# A nanobody against the helical face of a STAS domain

The nanobody covered a largely hydrophobic patch on a STAS domain-containing protein from Paraconexibacter antarcticus. Leucine, isoleucine and alanine side chains from neighboring helices formed the floor of the patch, with short loops and a few charged residues at its rim. All structures and binding outcomes described here were computed, and none was measured.

Target sequence: MRPGEFRTDLEKFDARTHVLRCFGELDITSMLMCRQAVMQVTAPCLVLDLRELSFLDSSGIAVLLIAQRRHRGGRLATCVSPGGRVARILALAGLEPALGVSPSIAGALAALSPADGTPHPADLDLPPA

Starting nanobody: EVQLVESGGGLVQAGGSLRLSCAASGSSFIILSSRWYRQAPGKQRELVASINILGRTDYVDSVKGRFTISRDNAENTLYLQMNSLKPEDTAVYYCWDFVFPDGFGEYWGQGTQVTVSS

Numbering is sequential along each chain and follows no antibody scheme. Every substitution was made in the nanobody, and each mutant was compared with the template, meaning the best design up to that point.

## CDR3 against the helices

F98W enlarged a CDR3 phenylalanine that lay against the target's Ile89, Leu92 and Ala93. The mutant was predicted to bind far worse, and the model could not place it reliably on the target. The phenyl ring probably already filled the space over this helix, leaving little room for an indole.

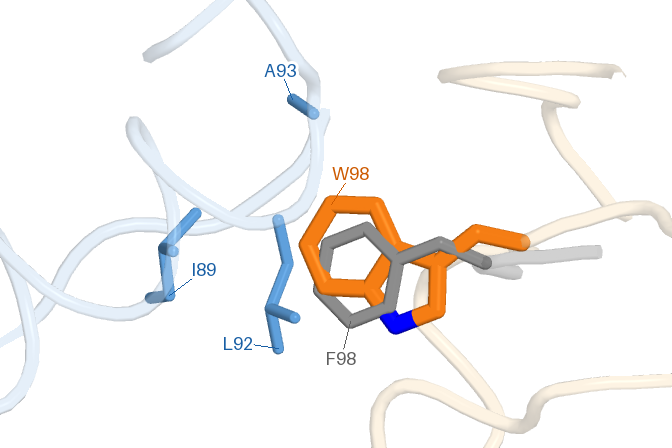
F98W beside target Ile89, Leu92 and Ala93, with the old side chain in gray, the new one in orange and target residues in blue. Dashes in these pictures mark polar contacts in a single prediction; the discussion ignores those that don't recur across predictions.

F104Y added a hydroxyl to another CDR3 ring, which rested on the target's Ile61 and Ile89. Predicted binding was about the same, so the template was kept. The tyrosine hydrogen-bonded to the backbone of target Leu56 and packed against Leu56, Arg85 and Ile89, but no longer against Ile61. The new bond may only have paid for that lost contact and for stripping water from the hydroxyl.

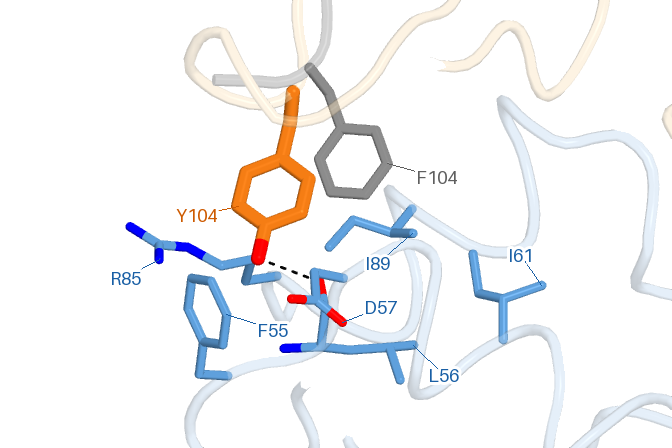
F104Y among target Phe55, Leu56, Asp57, Ile61, Arg85 and Ile89.

## CDR1 near Leu92 and Ala93 of the target

R35E reversed the charge of a nanobody arginine that only grazed the target's Ala91 and Leu92. This mutant was predicted to bind much worse and had no dependable docked structure. So light a contact hardly explains the loss. A carboxylate may be poorly suited to the carbonyl-rich end of a helix, or the arginine may support the nanobody's own loops.

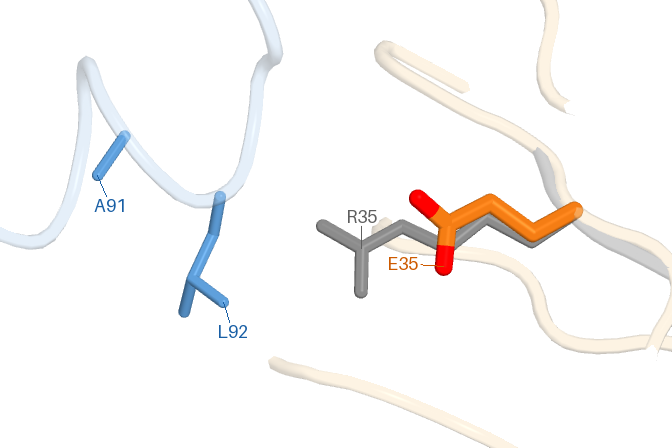
R35E laid onto the earlier design's pose, near target Ala91 and Leu92.

L32I exchanged a leucine lying on target Ala93 for its isomer. The prediction was for worse binding, although the isoleucine still reached Ala93. With the partner unchanged, the cause may be shape, since a side chain that branches next to the backbone fills the space differently and restricts the loop.

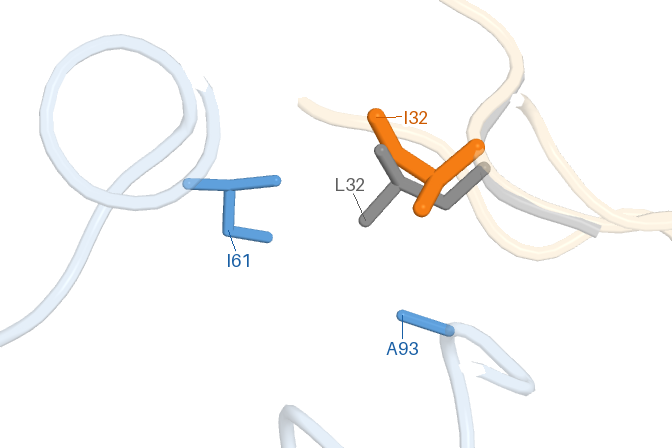
L32I with target Ile61 and Ala93.

## The Asp57–Ser58 rim of the target and the surrounding CDRs

F100Y altered the CDR3 ring that sat over the target's Asp57 and Ser58. It was predicted to bind worse, and its placement was uncertain. Polar neighbors did not make a hydroxyl useful here, perhaps because the longer side chain did not fit or its tip found no partner.

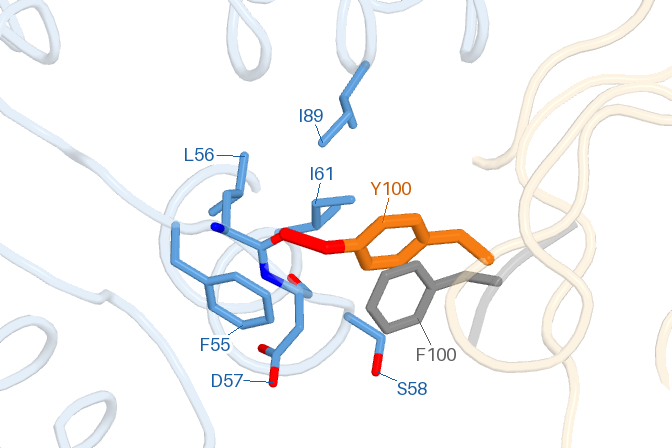
F100Y with target Phe55, Leu56, Asp57, Ser58, Ile61 and Ile89.

L32M+N52Q+R56K+F100Y combined that tyrosine with changes in CDR1 and CDR2. In the template, Leu32 touched target Ala93, Asn52 hydrogen-bonded to the backbone of target Gly94, Arg56 brushed target Pro97, and Phe100 covered the rim. Far worse binding was predicted, with no trustworthy model of the complex. The tyrosine had been unfavorable alone, and the longer glutamine may have overshot the backbone bond, but the loss could not be divided among the substitutions.

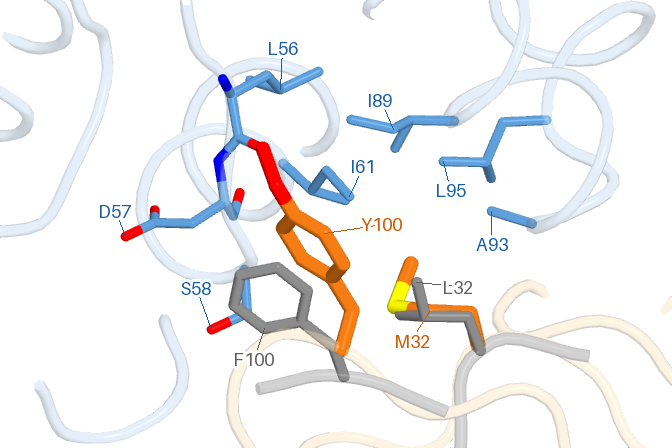
F100Y and L32M with target Leu56, Asp57, Ser58, Ile61, Ile89, Ala93 and Leu95.

F100M replaced the same ring over target Asp57 and Ser58 with a flexible, nonpolar chain. The mutant was predicted to bind better and became the template. Methionine made only glancing contact with Ser58, so extra packing did not account for the gain. It may have fitted the rim more easily than either rigid ring in this version of the loop.

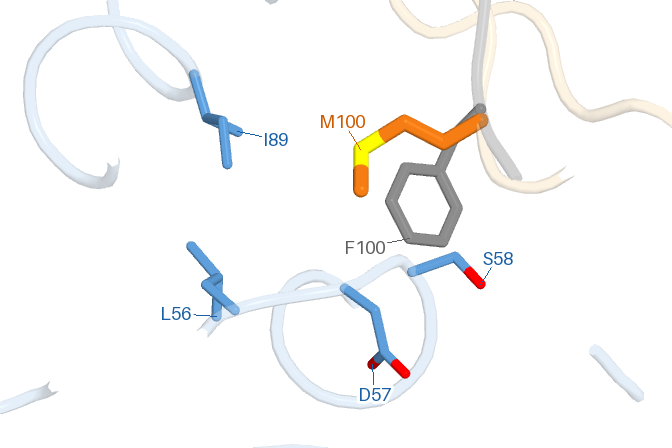
F100M with target Leu56, Asp57, Ser58 and Ile89.

S28T+R56V+M100F+D102G restored the phenylalanine along with changes in all three CDRs. The nanobody's Ser28 and Asp102 had no persistent target contact, its Arg56 now lay on target Pro97, and Met100 skimmed target Ser58. Predicted binding improved again, and this mutant took over as the template. Phe100 packed against the target's Leu56, Asp57 and Ser58, while Thr28, Val56 and Gly102 made no lasting contact.

Since phenylalanine had just lost to methionine, the other substitutions probably mattered. Glycine might have let CDR3 seat the ring differently, or removed a negative charge from a loop that faced target Asp57, but no substitution was isolated.

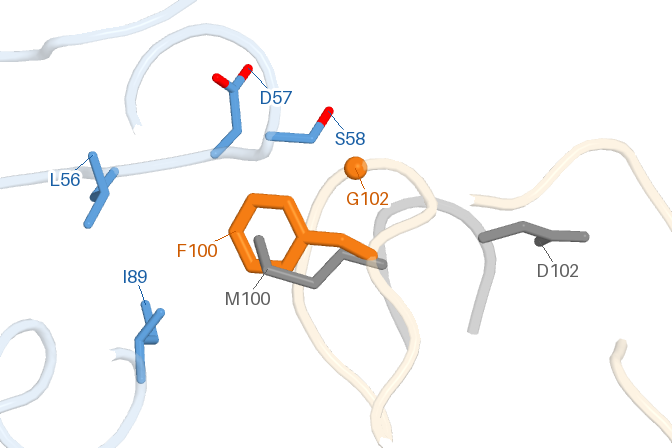
M100F and D102G with target Leu56, Asp57, Ser58 and Ile89.

T28S+I30N+V56R+G102D reversed the three noncontacting changes and made Ile30, which lightly touched target Ser58, polar. The mutant was predicted to bind worse than the template. Arg56 regained target Pro97, while Ser28, Asn30 and Asp102 held no stable contact. This agreed with a benefit from the earlier substitutions, though losing the isoleucine could also have been responsible.

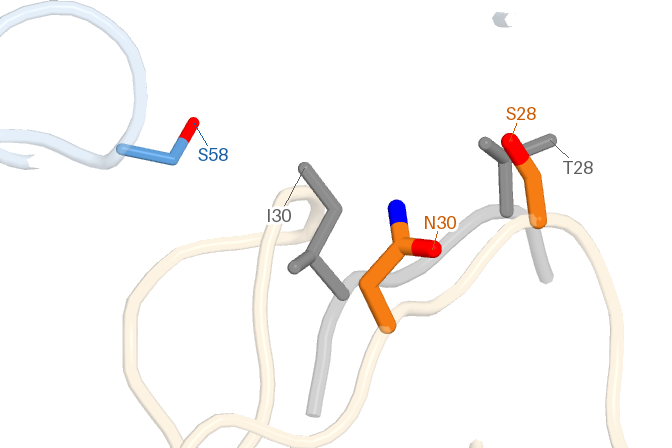
I30N and T28S with target Ser58.

## The Gly94 loop of the target and the hydrophobic floor

N52L removed the CDR2 amide that hydrogen-bonded to the backbone of target Gly94 and lay against that residue. Predicted binding fell sharply, and no convincing complex emerged. Leucine is close to asparagine in size but cannot form a side-chain hydrogen bond, so it probably left the target's backbone covered and unpaired.

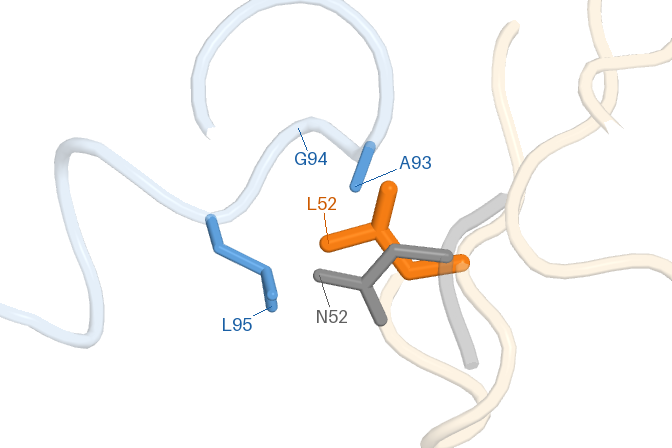
N52L with target Ala93, Gly94 and Leu95.

L32W+R35I+W96F+F100K changed positions across the patch. Leu32 had contacted the target's Ile61 and Ala93, Arg35 had grazed Ala91 and Leu92, Trp96 had rested on Leu92, and Phe100 had covered Leu56 through Ser58. The mutant was predicted to bind far worse and could not be docked with confidence. Crowding at position 32, loss of the arginine, thinner cover over target Leu92 and a charge at position 100 were all plausible causes.

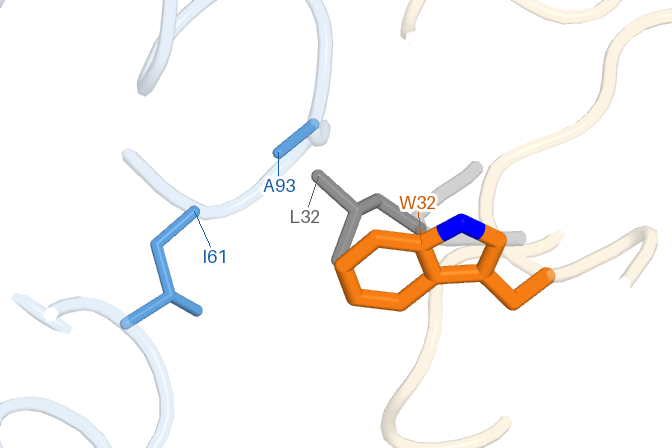
L32W laid onto the earlier design's pose, with target Ile61 and Ala93.

S33T+L54Y+F98L+G102R involved all three CDRs. Ser33 had hydrogen-bonded to the backbone of target Leu92 and touched Ala93, Leu54 had lain on the target's Leu65 and Leu95, and Phe98 had spanned Ile89, Leu92 and Ala93. Gly102 had no regular partner. The model predicted much worse binding and gave no reliable orientation. Threonine and tyrosine may have been too bulky, or leucine too small to replace the ring, but their effects could not be separated.

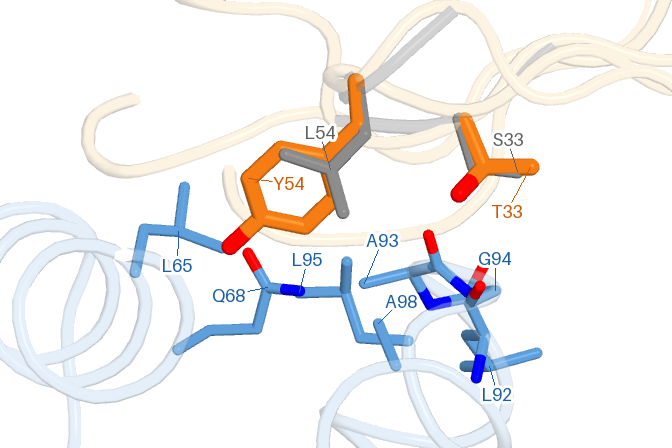
L54Y and S33T laid onto the earlier design's pose, with target Leu65, Gln68, Leu92, Ala93, Gly94, Leu95 and Ala98.

## The Arg88 edge of the target and the loops behind the interface

V99I lengthened a CDR3 valine that made no sustained contact with the target. Predicted binding was essentially unchanged, and the template stayed. Isoleucine did not engage the target either, so the extra carbon presumably had little to affect.

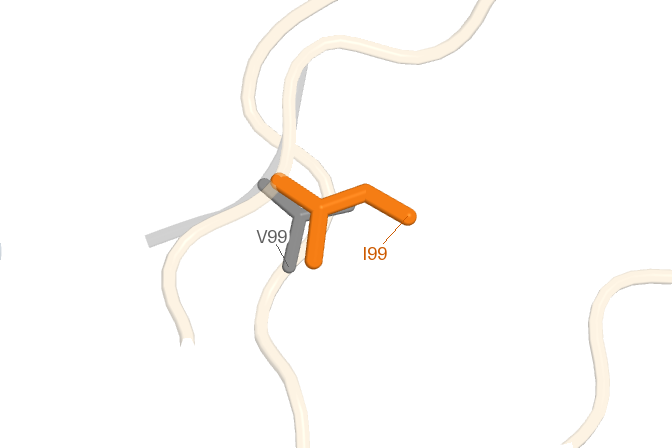
V99I, with no target residue close enough to be drawn.

T28N+N52H+G102D+E106Y changed two noncontacting residues, Thr28 and Gly102, and two polar contacts. Asn52 had bonded to the backbone of target Gly94, while Glu106 had formed a salt bridge with target Arg88 and leaned on Leu92. Binding was predicted to be far worse, and the docking was unreliable. Tyrosine cannot keep the salt bridge, and histidine, like glutamine, may have put its polar atoms in the wrong place. Either could have contributed, as could the returning aspartate.

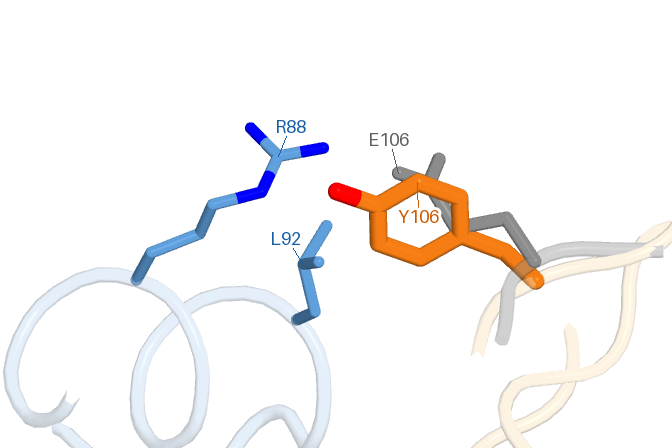
E106Y laid onto the earlier design's pose, with target Arg88 and Leu92.

D58N neutralized a CDR2 aspartate that had no consistent target contact. The mutant was predicted to bind about as well as the template and was not carried forward. The asparagine also stayed clear of the target, suggesting that this charge mattered little.

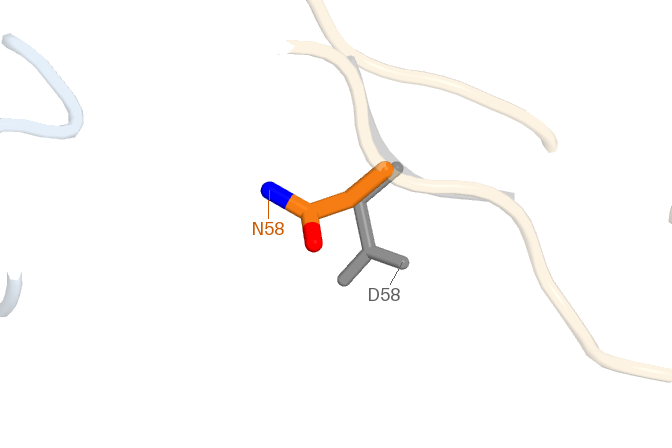
D58N, with no target residue near enough to be shown.

P101S replaced the CDR3 proline between Phe100 and Gly102, another residue without a stable target contact. This mutant was predicted to bind far better and became the template. Serine had no such contact either, so direct interactions did not explain the gain. Proline restricts backbone angles and lacks an amide hydrogen, and removing it may have let the loop present the nanobody's Phe100 and Phe104 with less strain.

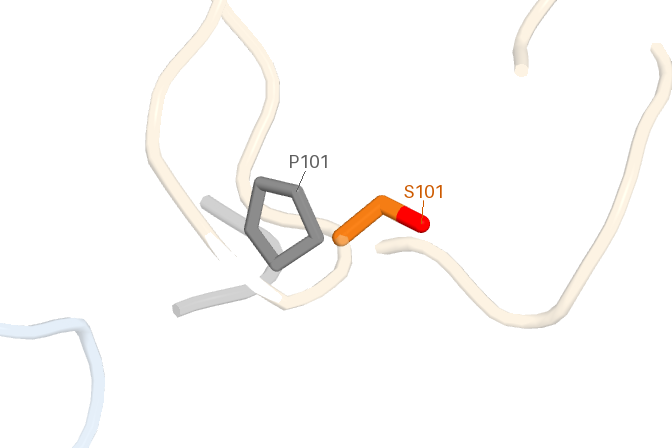
P101S, with no target residue within drawing range.

## The complex as a whole

The best design overall was the starting nanobody with S28T+R56V+P101S+D102G. It was predicted to bind far better than the start, and its interface was modelled with confidence. None of the four new side chains held a steady contact with the target.

Final nanobody: EVQLVESGGGLVQAGGSLRLSCAASGSTFIILSSRWYRQAPGKQRELVASINILGVTDYVDSVKGRFTISRDNAENTLYLQMNSLKPEDTAVYYCWDFVFSGGFGEYWGQGTQVTVSS

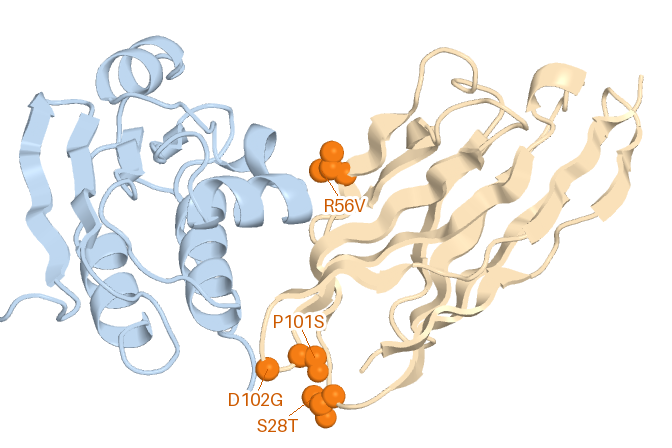
The whole final complex, with the target in pale blue, the nanobody in pale orange and the side chains that differ from the start as orange spheres.

## What the target wants from a binder

The predictions favored closely fitted nonpolar side chains over the helices. The nanobody's Phe98 covered target Ile89, Leu92 and Ala93, its Leu32 met Ile61 and Ala93, and its Phe104 met Asp57, Ile61 and Ile89. Tryptophan at 98 and isoleucine at 32 were disfavored, while tyrosine at 104 was tolerated. Nanobody Trp96 on target Leu92 and Leu54 on target Leu65 and Leu95 completed the cover, though neither was tested alone. Over the target's Asp57 and Ser58, position 100 suited methionine or phenylalanine, depending on the rest of the design, and tyrosine was best avoided.

The favored polar contacts were short side chains reaching the target's backbone, Asn52 to Gly94 and Ser33 to Leu92, together with the salt bridge from Glu106 to target Arg88. Of these, only Asn52 was tested in isolation, and every mutant that replaced it was predicted to bind far worse. The predictions also argued against glutamate in place of the nanobody's Arg35, despite its slight contact.

Behind these contacts, the predictions favored serine over proline at position 101, in a CDR3 that also carried Gly102. The likeliest reading was that this surface suited the contact residues it had been offered at the start, held on a loop with more freedom to settle against it.